Q: The target is a DUF1311 domain-containing protein from Alphaproteobacteria.

Target sequence: MKRLAFLIAAMLATVTVAHAQQIPRYDAAAYCRQISDTGGGSAVVYNGCMDMEQNAYNKRKPQWPSLPAKTRAYCDSLARMGGGGSYTVLDGCIDMEIGAVGSTPALALEWQGTYL

Starting nanobody, numbered sequentially along the chain: QVQLVESGGGLVQAGGSLRLSCTASGYTSSIVLMAWYRQAPGKERELVAAIFPRGKTAYADSVKGRFTISRDNTKNTVSLQMDSLKPEDTAVYYCNAITFSLRILEFLSFWGQGTQVTVSS

In silico complex, binder last:
């Protein structure tokens, strides 16, 4: 009983850490479809958007576990605001947070760099 | 709200060049994409080129290698350099901006009034 209870507690702690250490899963296709449909419905826009999402995902996936926990939580929240979530938004938020150490958080929240 | 003003259209001979500009004003920090579309008489509006955050670009196949979309040194102006123009490029060219509104959590689309490009033989 004691060893089983310890193993269960260790498994729950491991699962919790693994979820915090994994980059969030977004429906980037839903995000890019909303953007393309809002404009002219262009497949060229959709595919360009998806390429950007893939590039941002590839860039941040290996770095995600090493980011400060507050940066992860905040930027995940911001990235989820539009559509199914966006890795491009996540990437831009992380750039701002890393560059804005010691800055007022509200002033560091503007969509910059990745937004035009 | 975002407002878009196009300029640079006109009449040019085939093989010539034109440079279109689109200047955005208003709540421009909400812009997530800018693009050029065109519509010829009797045809549906079609994408020409798009520019995404951090300068990623996309082009319609019909203009690749001839047209270049870019941001000018200002954050709010996007240009379309059109080289090796053909009569088939004759159209009204429209600037488009897609924004994300934090107030209503929706994507919105804004269009310029268009600028005529006419390519003569």
């Amino acid at each position: 009983m004691k060893r089983l209870a310890f193993l269960i507690a260790a498994m729950l702690a491991t699962v919790t850490v693994a979820h915090a250490q994994q980059i969030p899963r977004y429906d980037a296709a839903a995000y890019c479809r909303q953007i393309s449909d809002t404009g002219g419905g262009s497949a060229v826009v959709y595919n360009g958007c998806m390429d950007m999402e893939q590039n941002a995902y590839n860039k941040r996936k290996p770095q995600w576990p090493s980011l400060p926990a507050k940066t992860r939580a905040y930027c995940d929240s911001l990235a989820r605001m539009g559509g199914g979530g966006s890795y491009t938004v996540l990437d831009g938020c992380i750039d701002m947070e890393i560059g804005a150490v010691g800055s007022t958080p509200a002033l560091a929240l503007e969509w910059q760099g990745t937004y035009l | 709200q975002v407002q878009l003003v196009e300029s640079g259209g006109g009449l040019v001979q085939a093989g010539g060049s034109l440079r279109l500009s689109c200047t955005a004003s208003g709540y421009t920090s909400s812009i997530v994409l800018m693009a050029w579309y065109r519509q010829a008489p009797g045809k549906e509006r079609e994408l020409v080129a798009a520019i995404f955050p951090r300068g990623k670009t996309a082009y319609a196949d019909s203009v690749k290698g001839r047209f270049t979309i870019s941001r000018d040194n200002t954050k709010n102006t996007v240009s379309l350099q059109m080289d090796s123009l053909k009569p088939e490029d004759t159209a009204v060219y429209y600037c488009n901006a897609i924004t994300f509104s934090l107030r209503i959590l929706e994507f919105l689309s804004f269009w310029g009034q268009g600028t005529q490009v006419t390519v003569s033989s």

A: Every structure and outcome here is computed, and none rests on a binding measurement.

Q: The binder's Lys56, in CDR2, forms a salt bridge with the target's Asp51 and rests against Met52. What does K56W do?

A: It is predicted to be helpful, and this variant becomes the parent sequence. Trp56 lies against the target's Asp51, Met52 and Asn55 and hydrogen-bonds to the Gly48 backbone. Broader coverage of this helix probably outweighs the lost charge pair.

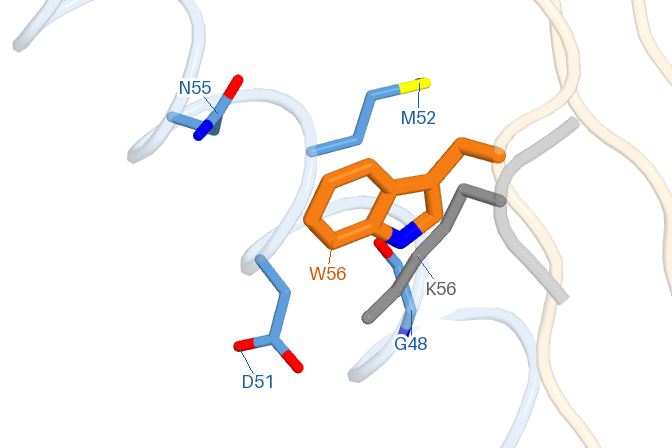
K56W beside the target's Gly48, Asp51, Met52 and Asn55, with the old side chain gray, the new one orange and target residues blue. Each close-up shows one of several predicted models, with close polar atoms joined by dashes; the text goes by what most predictions agree on, which may be fewer bonds.

Q: Next come S29A and F107L. In CDR1, Ser29 grazes the target's Trp111 and Gly113; in CDR3, Phe107 covers its Tyr31, Gln34, Ile35 and Thr38.

A: The pair is predicted to be very harmful and is dropped. Ala29 makes no lasting contact, and Leu107 loses the target's Tyr31. That patch may need a large ring, though neither mutation is isolated.

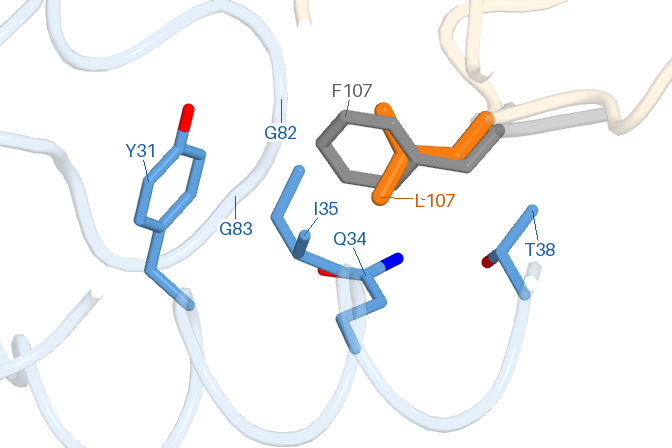
F107L near the target's Tyr31, Gln34, Ile35 and Thr38.

Q: What about P53T with I98V? Pro53 in CDR2 touches the target's Met52, and Ile98 in CDR3 its Thr38 and Gly39.

A: Predicted to be helpful, both join the parent sequence. Thr53 only brushes the target's Met52, Thr88, Trp111 and Thr114, Val98 keeps Thr38, and the binder's Val32 now meets the target's Ile35. The loops may settle better, but the credit cannot be divided.

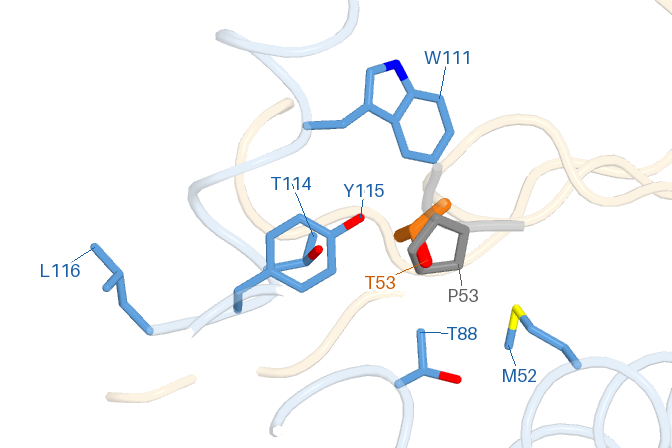
P53T near the target's Met52, Thr88, Trp111 and Thr114.

Q: Phe52 in CDR2 sits on the target's Val45, Gly48, Cys49 and Met52. How does F52Y fare?

A: It is predicted to be harmless, with no real gain, so Phe52 stays. Tyrosine keeps that packing and hydrogen-bonds to the backbone of the target's Val45 and Cys49. The cost of burying a hydroxyl may cancel the benefit.

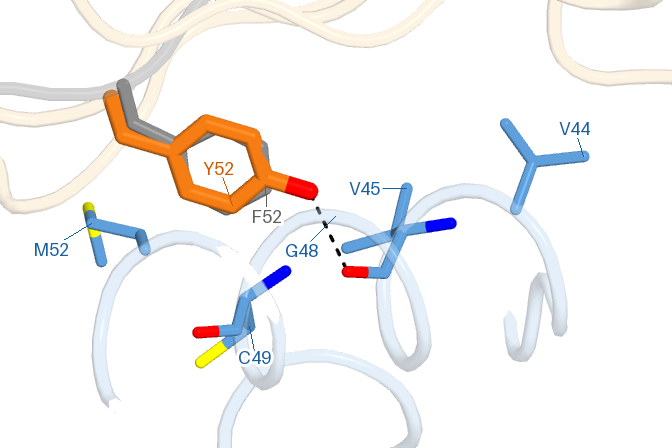
F52Y against the target's Val45, Gly48, Cys49 and Met52.

Q: And I31T with L33I, in CDR1? Ile31 leans on the target's Trp111, and Leu33 on its Ile35.

A: This variant is predicted to be harmful and is set aside. Thr31 merely skims the target's Gly113, and Ile33 shifts to its Val45. The binder's Met34 and Arg71 also lose the target's Trp111, suggesting that a hydrophobic cluster loosens.

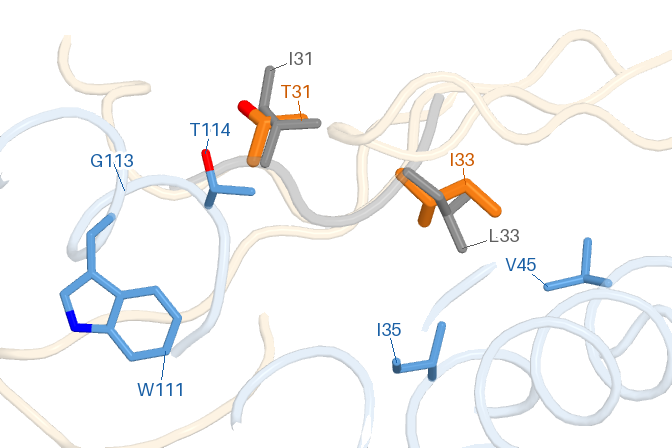
I31T and L33I near the target's Ile35, Val45, Trp111 and Gly113.

Q: Suppose F52Y comes with Y59R. Phe52 has the same partners as before, while Tyr59, also in CDR2, hardly reaches the target's Val44.

A: The combination is predicted to be harmless, leaving the parent sequence unchanged. Tyr52 again bonds to the target's backbone, and Arg59 is just as marginal at Val44, so position 59 seems to matter little.

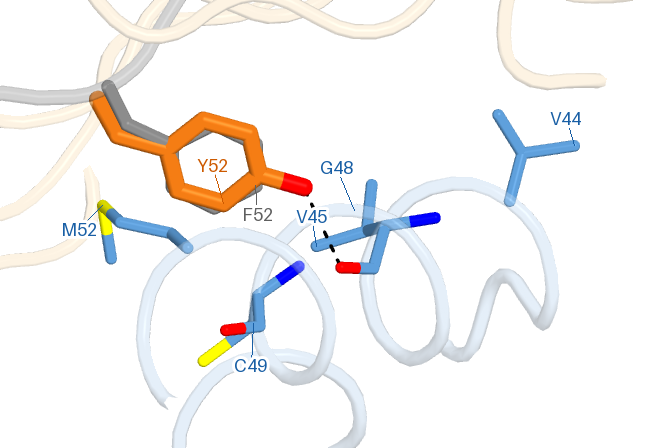
F52Y amid the target's Val44, Val45, Gly48, Cys49 and Met52.

Q: Val98 rests on the target's Thr38. What happens with V98T?

A: The mutation is predicted to be harmful, so valine remains. Thr98 still touches Thr38, but the binder's framework Tyr37 leaves the target's Gly40 to bond with the Gly39 backbone, and Leu102 loses the target's Leu116. With size nearly unchanged, the added polarity is the likely cause.

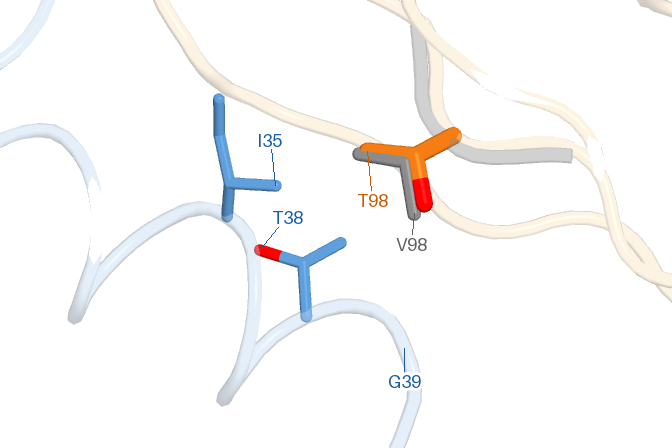
V98T beside the target's Ile35, Thr38 and Gly39.

Q: Now take V32S, T53S and S109Q. Val32 contacts the target's Ile35 and Thr114, and Thr53 has only its light contacts. Ser109 in CDR3 nestles against the target's Thr38, hydrogen-bonding to its backbone.

A: Together they are predicted to be severely harmful and are discarded. No reliable binding position emerges. Lost hydrophobic contact at 32 or crowding at 109 could be responsible.

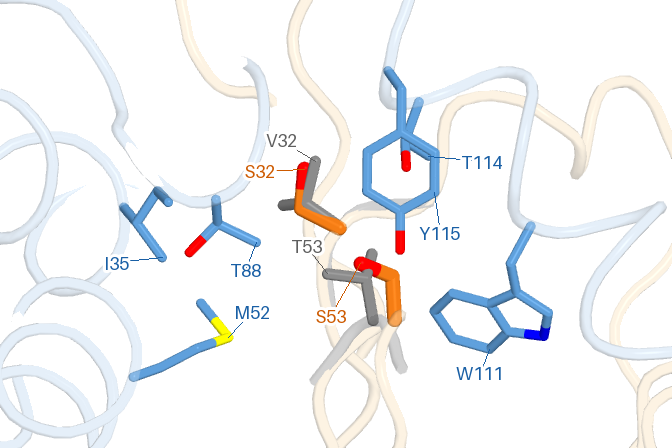
T53S and V32S, laid onto the parent's pose, near the target's Ile35, Met52, Thr88 and Thr114.

Q: Asn96 in CDR3 just brushes the target's Gly39. What of N96F?

A: On its own it is predicted to be very harmful, and Asn96 stays. The nanobody can no longer be placed with confidence. The slight original contact does not explain this; perhaps the ring has no room.

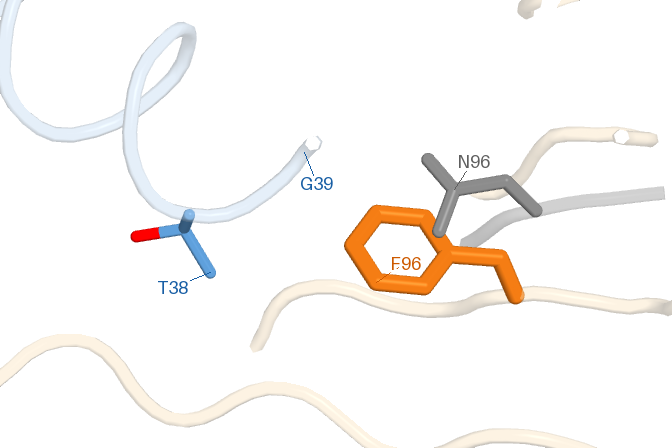
N96F near the target's Thr38 and Gly39.

Q: Consider S30G, R54G and L102P. Ser30 in CDR1 has no stable partner, Arg54 in CDR2 forms salt bridges with the target's Asp91 and Asp95, and Leu102 in CDR3 touches its Met81 and Leu116.

A: The set is predicted to be harmless, though it is not adopted. Neither glycine holds a contact, and Pro102 scarcely reaches Met81. The salt bridges appear dispensable, possibly because water competes for those charges.

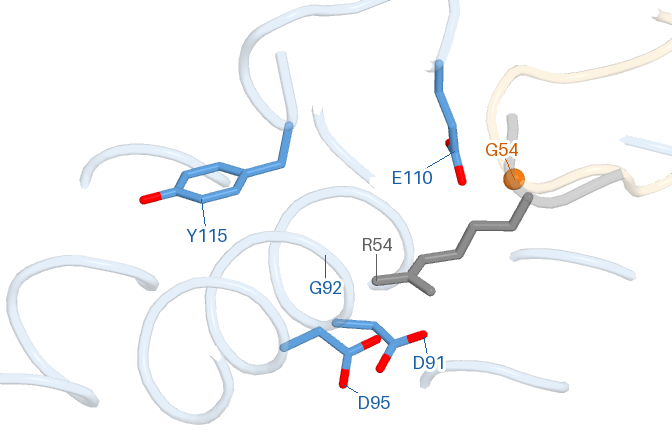
R54G near the target's Asp91, Gly92 and Asp95.

Q: How about S29F, I31L and F52Q? Ser29 skims the target's Glu110, Trp111, Gly113 and Thr114, Ile31 meets its Trp111, and Phe52 covers its helix from Val45 to Met52.

A: This variant is predicted to be strongly harmful and is not kept. It has no dependable pose. Replacing the ring at 52 with a flexible polar chain is a plausible cause, though the CDR1 mutations may contribute.

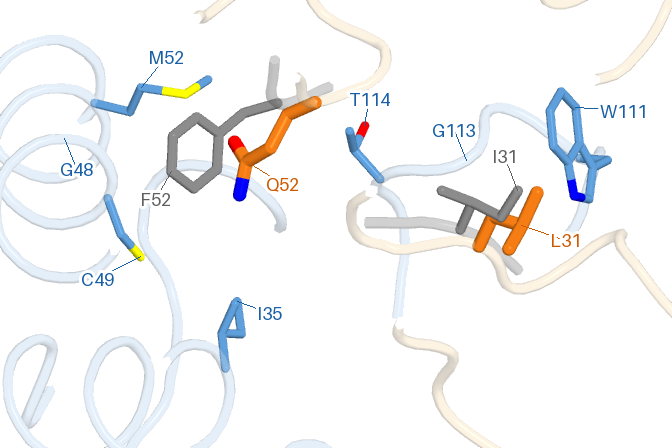
F52Q and I31L near the target's Gly48, Cys49, Met52 and Trp111.

Q: What follows from R54Y with F100V? Arg54 pairs with the target's two aspartates, and Phe100 in CDR3 lies on its Met81 and Gly82.

A: The result is predicted to be very harmful, so neither is retained. Tyr54 touches and hydrogen-bonds to the target's Gln112, while Val100 loses steady contact. Since Arg54 could be spared earlier, suspicion falls on losing Phe100, although tyrosine could also misfit.

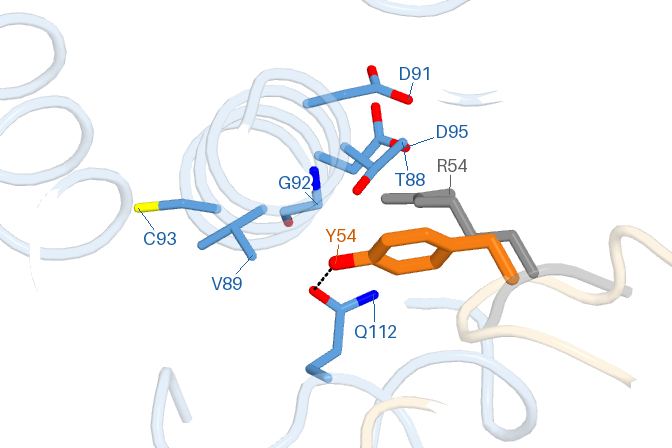
R54Y near the target's Asp91, Asp95 and Gln112.

Q: Take L102R, F107W and L108N, all in CDR3. On the target, Leu102 touches Met81 and Leu116, Phe107 covers Tyr31, Gln34, Ile35 and Thr38, and Leu108 grazes Thr38.

A: The trio is predicted to be helpful and enters the parent sequence. Arg102 extends to the target's Leu78 and Tyr115 as well. Trp107 trades Thr38 for Gly82, hydrogen-bonding to its backbone, and Asn108 stays peripheral. Longer reach and the indole's hydrogen bond may both help, but their effects are not separated.

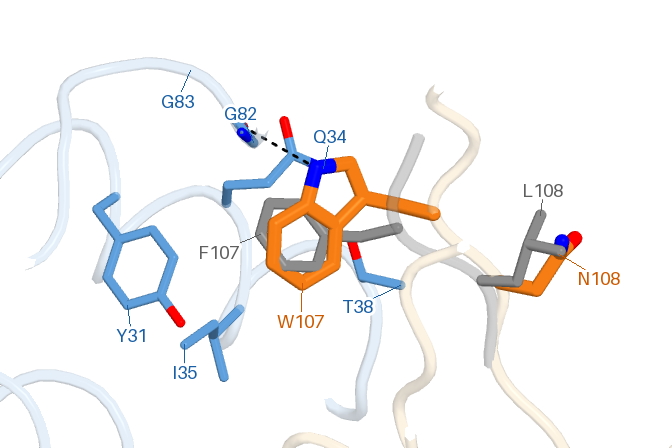
F107W and L108N near the target's Tyr31, Gln34, Ile35, Thr38 and Gly82.

Q: Val32 touches the target's Ile35. Does V32I change anything?

A: It is predicted to be harmless, and valine is retained. Ile32 meets the same residue, so the extra carbon apparently adds little.

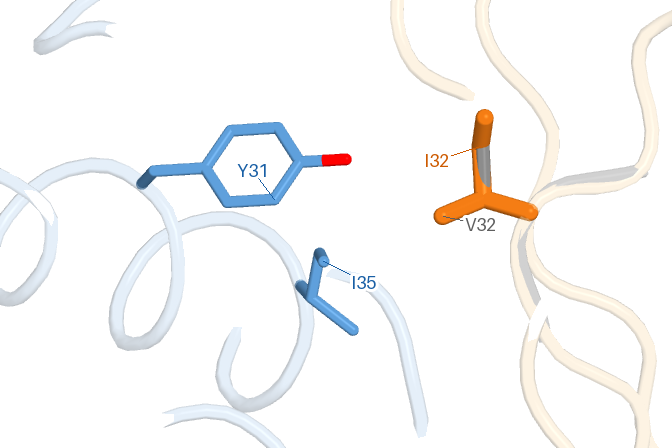
V32I beside the target's Tyr31 and Ile35.

Q: And I31Y with R54A? Ile31 leans on the target's Trp111. Arg54 pairs with its Asp91 and Asp95 and touches Gly92, but lies near the like-charged Lys59.

A: These are predicted to be harmless, and the parent sequence stands. Tyr31 only brushes the target's Thr114, and Ala54 its Thr88. Relief from repulsion may offset the lost salt bridges.

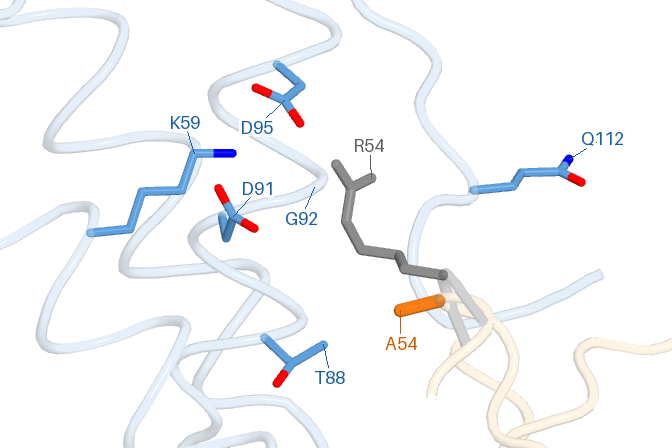
R54A near the target's Lys59, Thr88, Asp91 and Asp95.

Q: What about A50D with R54K? Ala50 in CDR2 lightly touches the target's Val45, and Arg54 has the contacts just described.

A: The pair is predicted to be severely harmful and is dropped. No trustworthy pose remains. Lysine preserves the charge at a fairly tolerant position, so an aspartate beside the target's hydrophobic Val45 is the likelier problem.

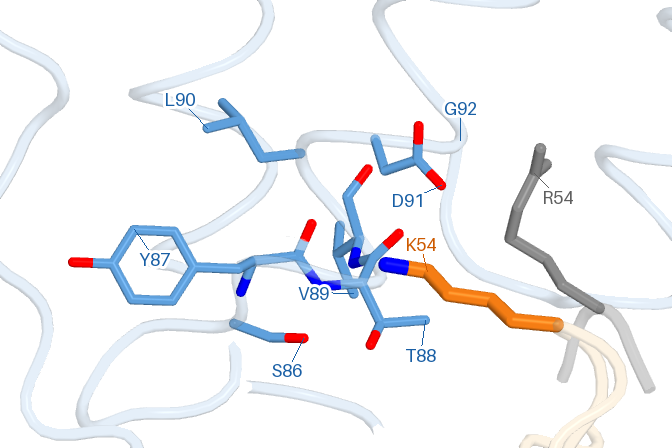
R54K, laid onto the parent's pose, near the target's Thr88, Asp91 and Gly92.

Q: Consider L33P, Y59F and R102P. On the target, Leu33 contacts Ile35 and Val45, Tyr59 grazes Val44, and Arg102 spans Leu78, Met81, Tyr115 and Leu116.

A: This variant is predicted to be very harmful and is not carried forward. Its placement is uncertain. Proline at 102 and a change at 59 were tolerated in earlier parents, which points tentatively to Pro33 distorting the backbone.

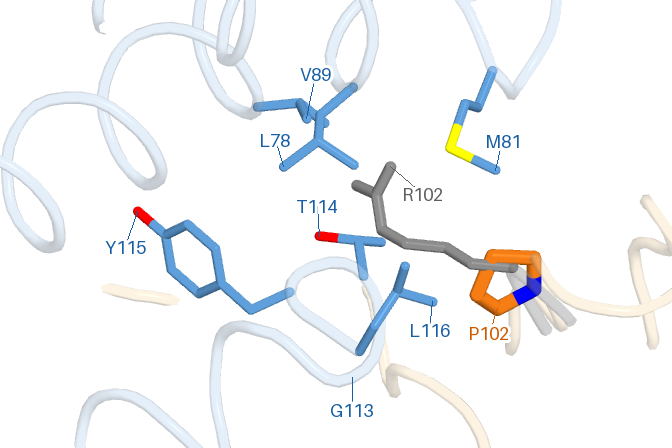
R102P near the target's Leu78, Met81, Tyr115 and Leu116.

Q: Which design comes out best overall?

A: The one carrying P53T, K56W, I98V, L102R, F107W and L108N. It is predicted to be far better than the start, with a confidently modelled interface.

Final sequence: QVQLVESGGGLVQAGGSLRLSCTASGYTSSIVLMAWYRQAPGKERELVAAIFTRGWTAYADSVKGRFTISRDNTKNTVSLQMDSLKPEDTAVYYCNAVTFSRRILEWNSFWGQGTQVTVSS

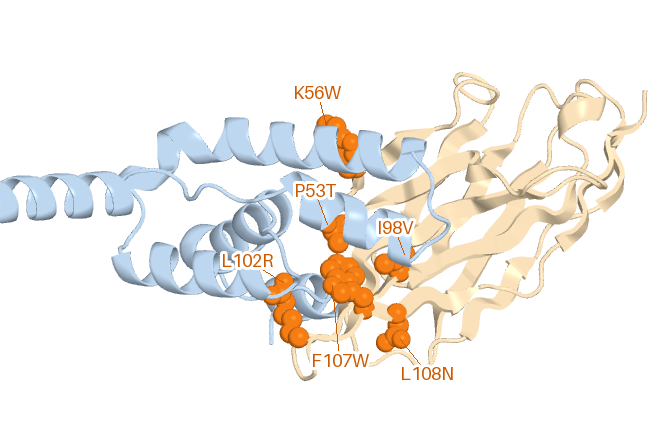
The whole final complex, with the target pale blue, the binder pale orange and side chains that differ from the start as orange spheres.

Q: What does this target want from a binder?

A: The predictions favor broad aromatic packing, with hydrogen bonds to the target's backbone. Tryptophan at binder position 56 and phenylalanine or tyrosine at 52 cover the target's helix from Val45 to Asn55. Judging from combined mutations, they also favor a large ring at 107 against the target's Tyr31 and Ile35, and Phe100 and Arg102 around its Met81.

Hydrophobic residues suit binder positions 32, 33 and 98, near the target's Ile35, Val45 and Thr38. The binder's Tyr37 and Ser109 supply backbone hydrogen bonds at the target's Gly40 and Thr38, whereas the salt bridges from 54 and 56 look expendable.

The predictions argue against phenylalanine at 96 and threonine at 98. Less certainly, they disfavor aspartate at 50, proline at 33, and giving up the rings at 52, 100 or 107.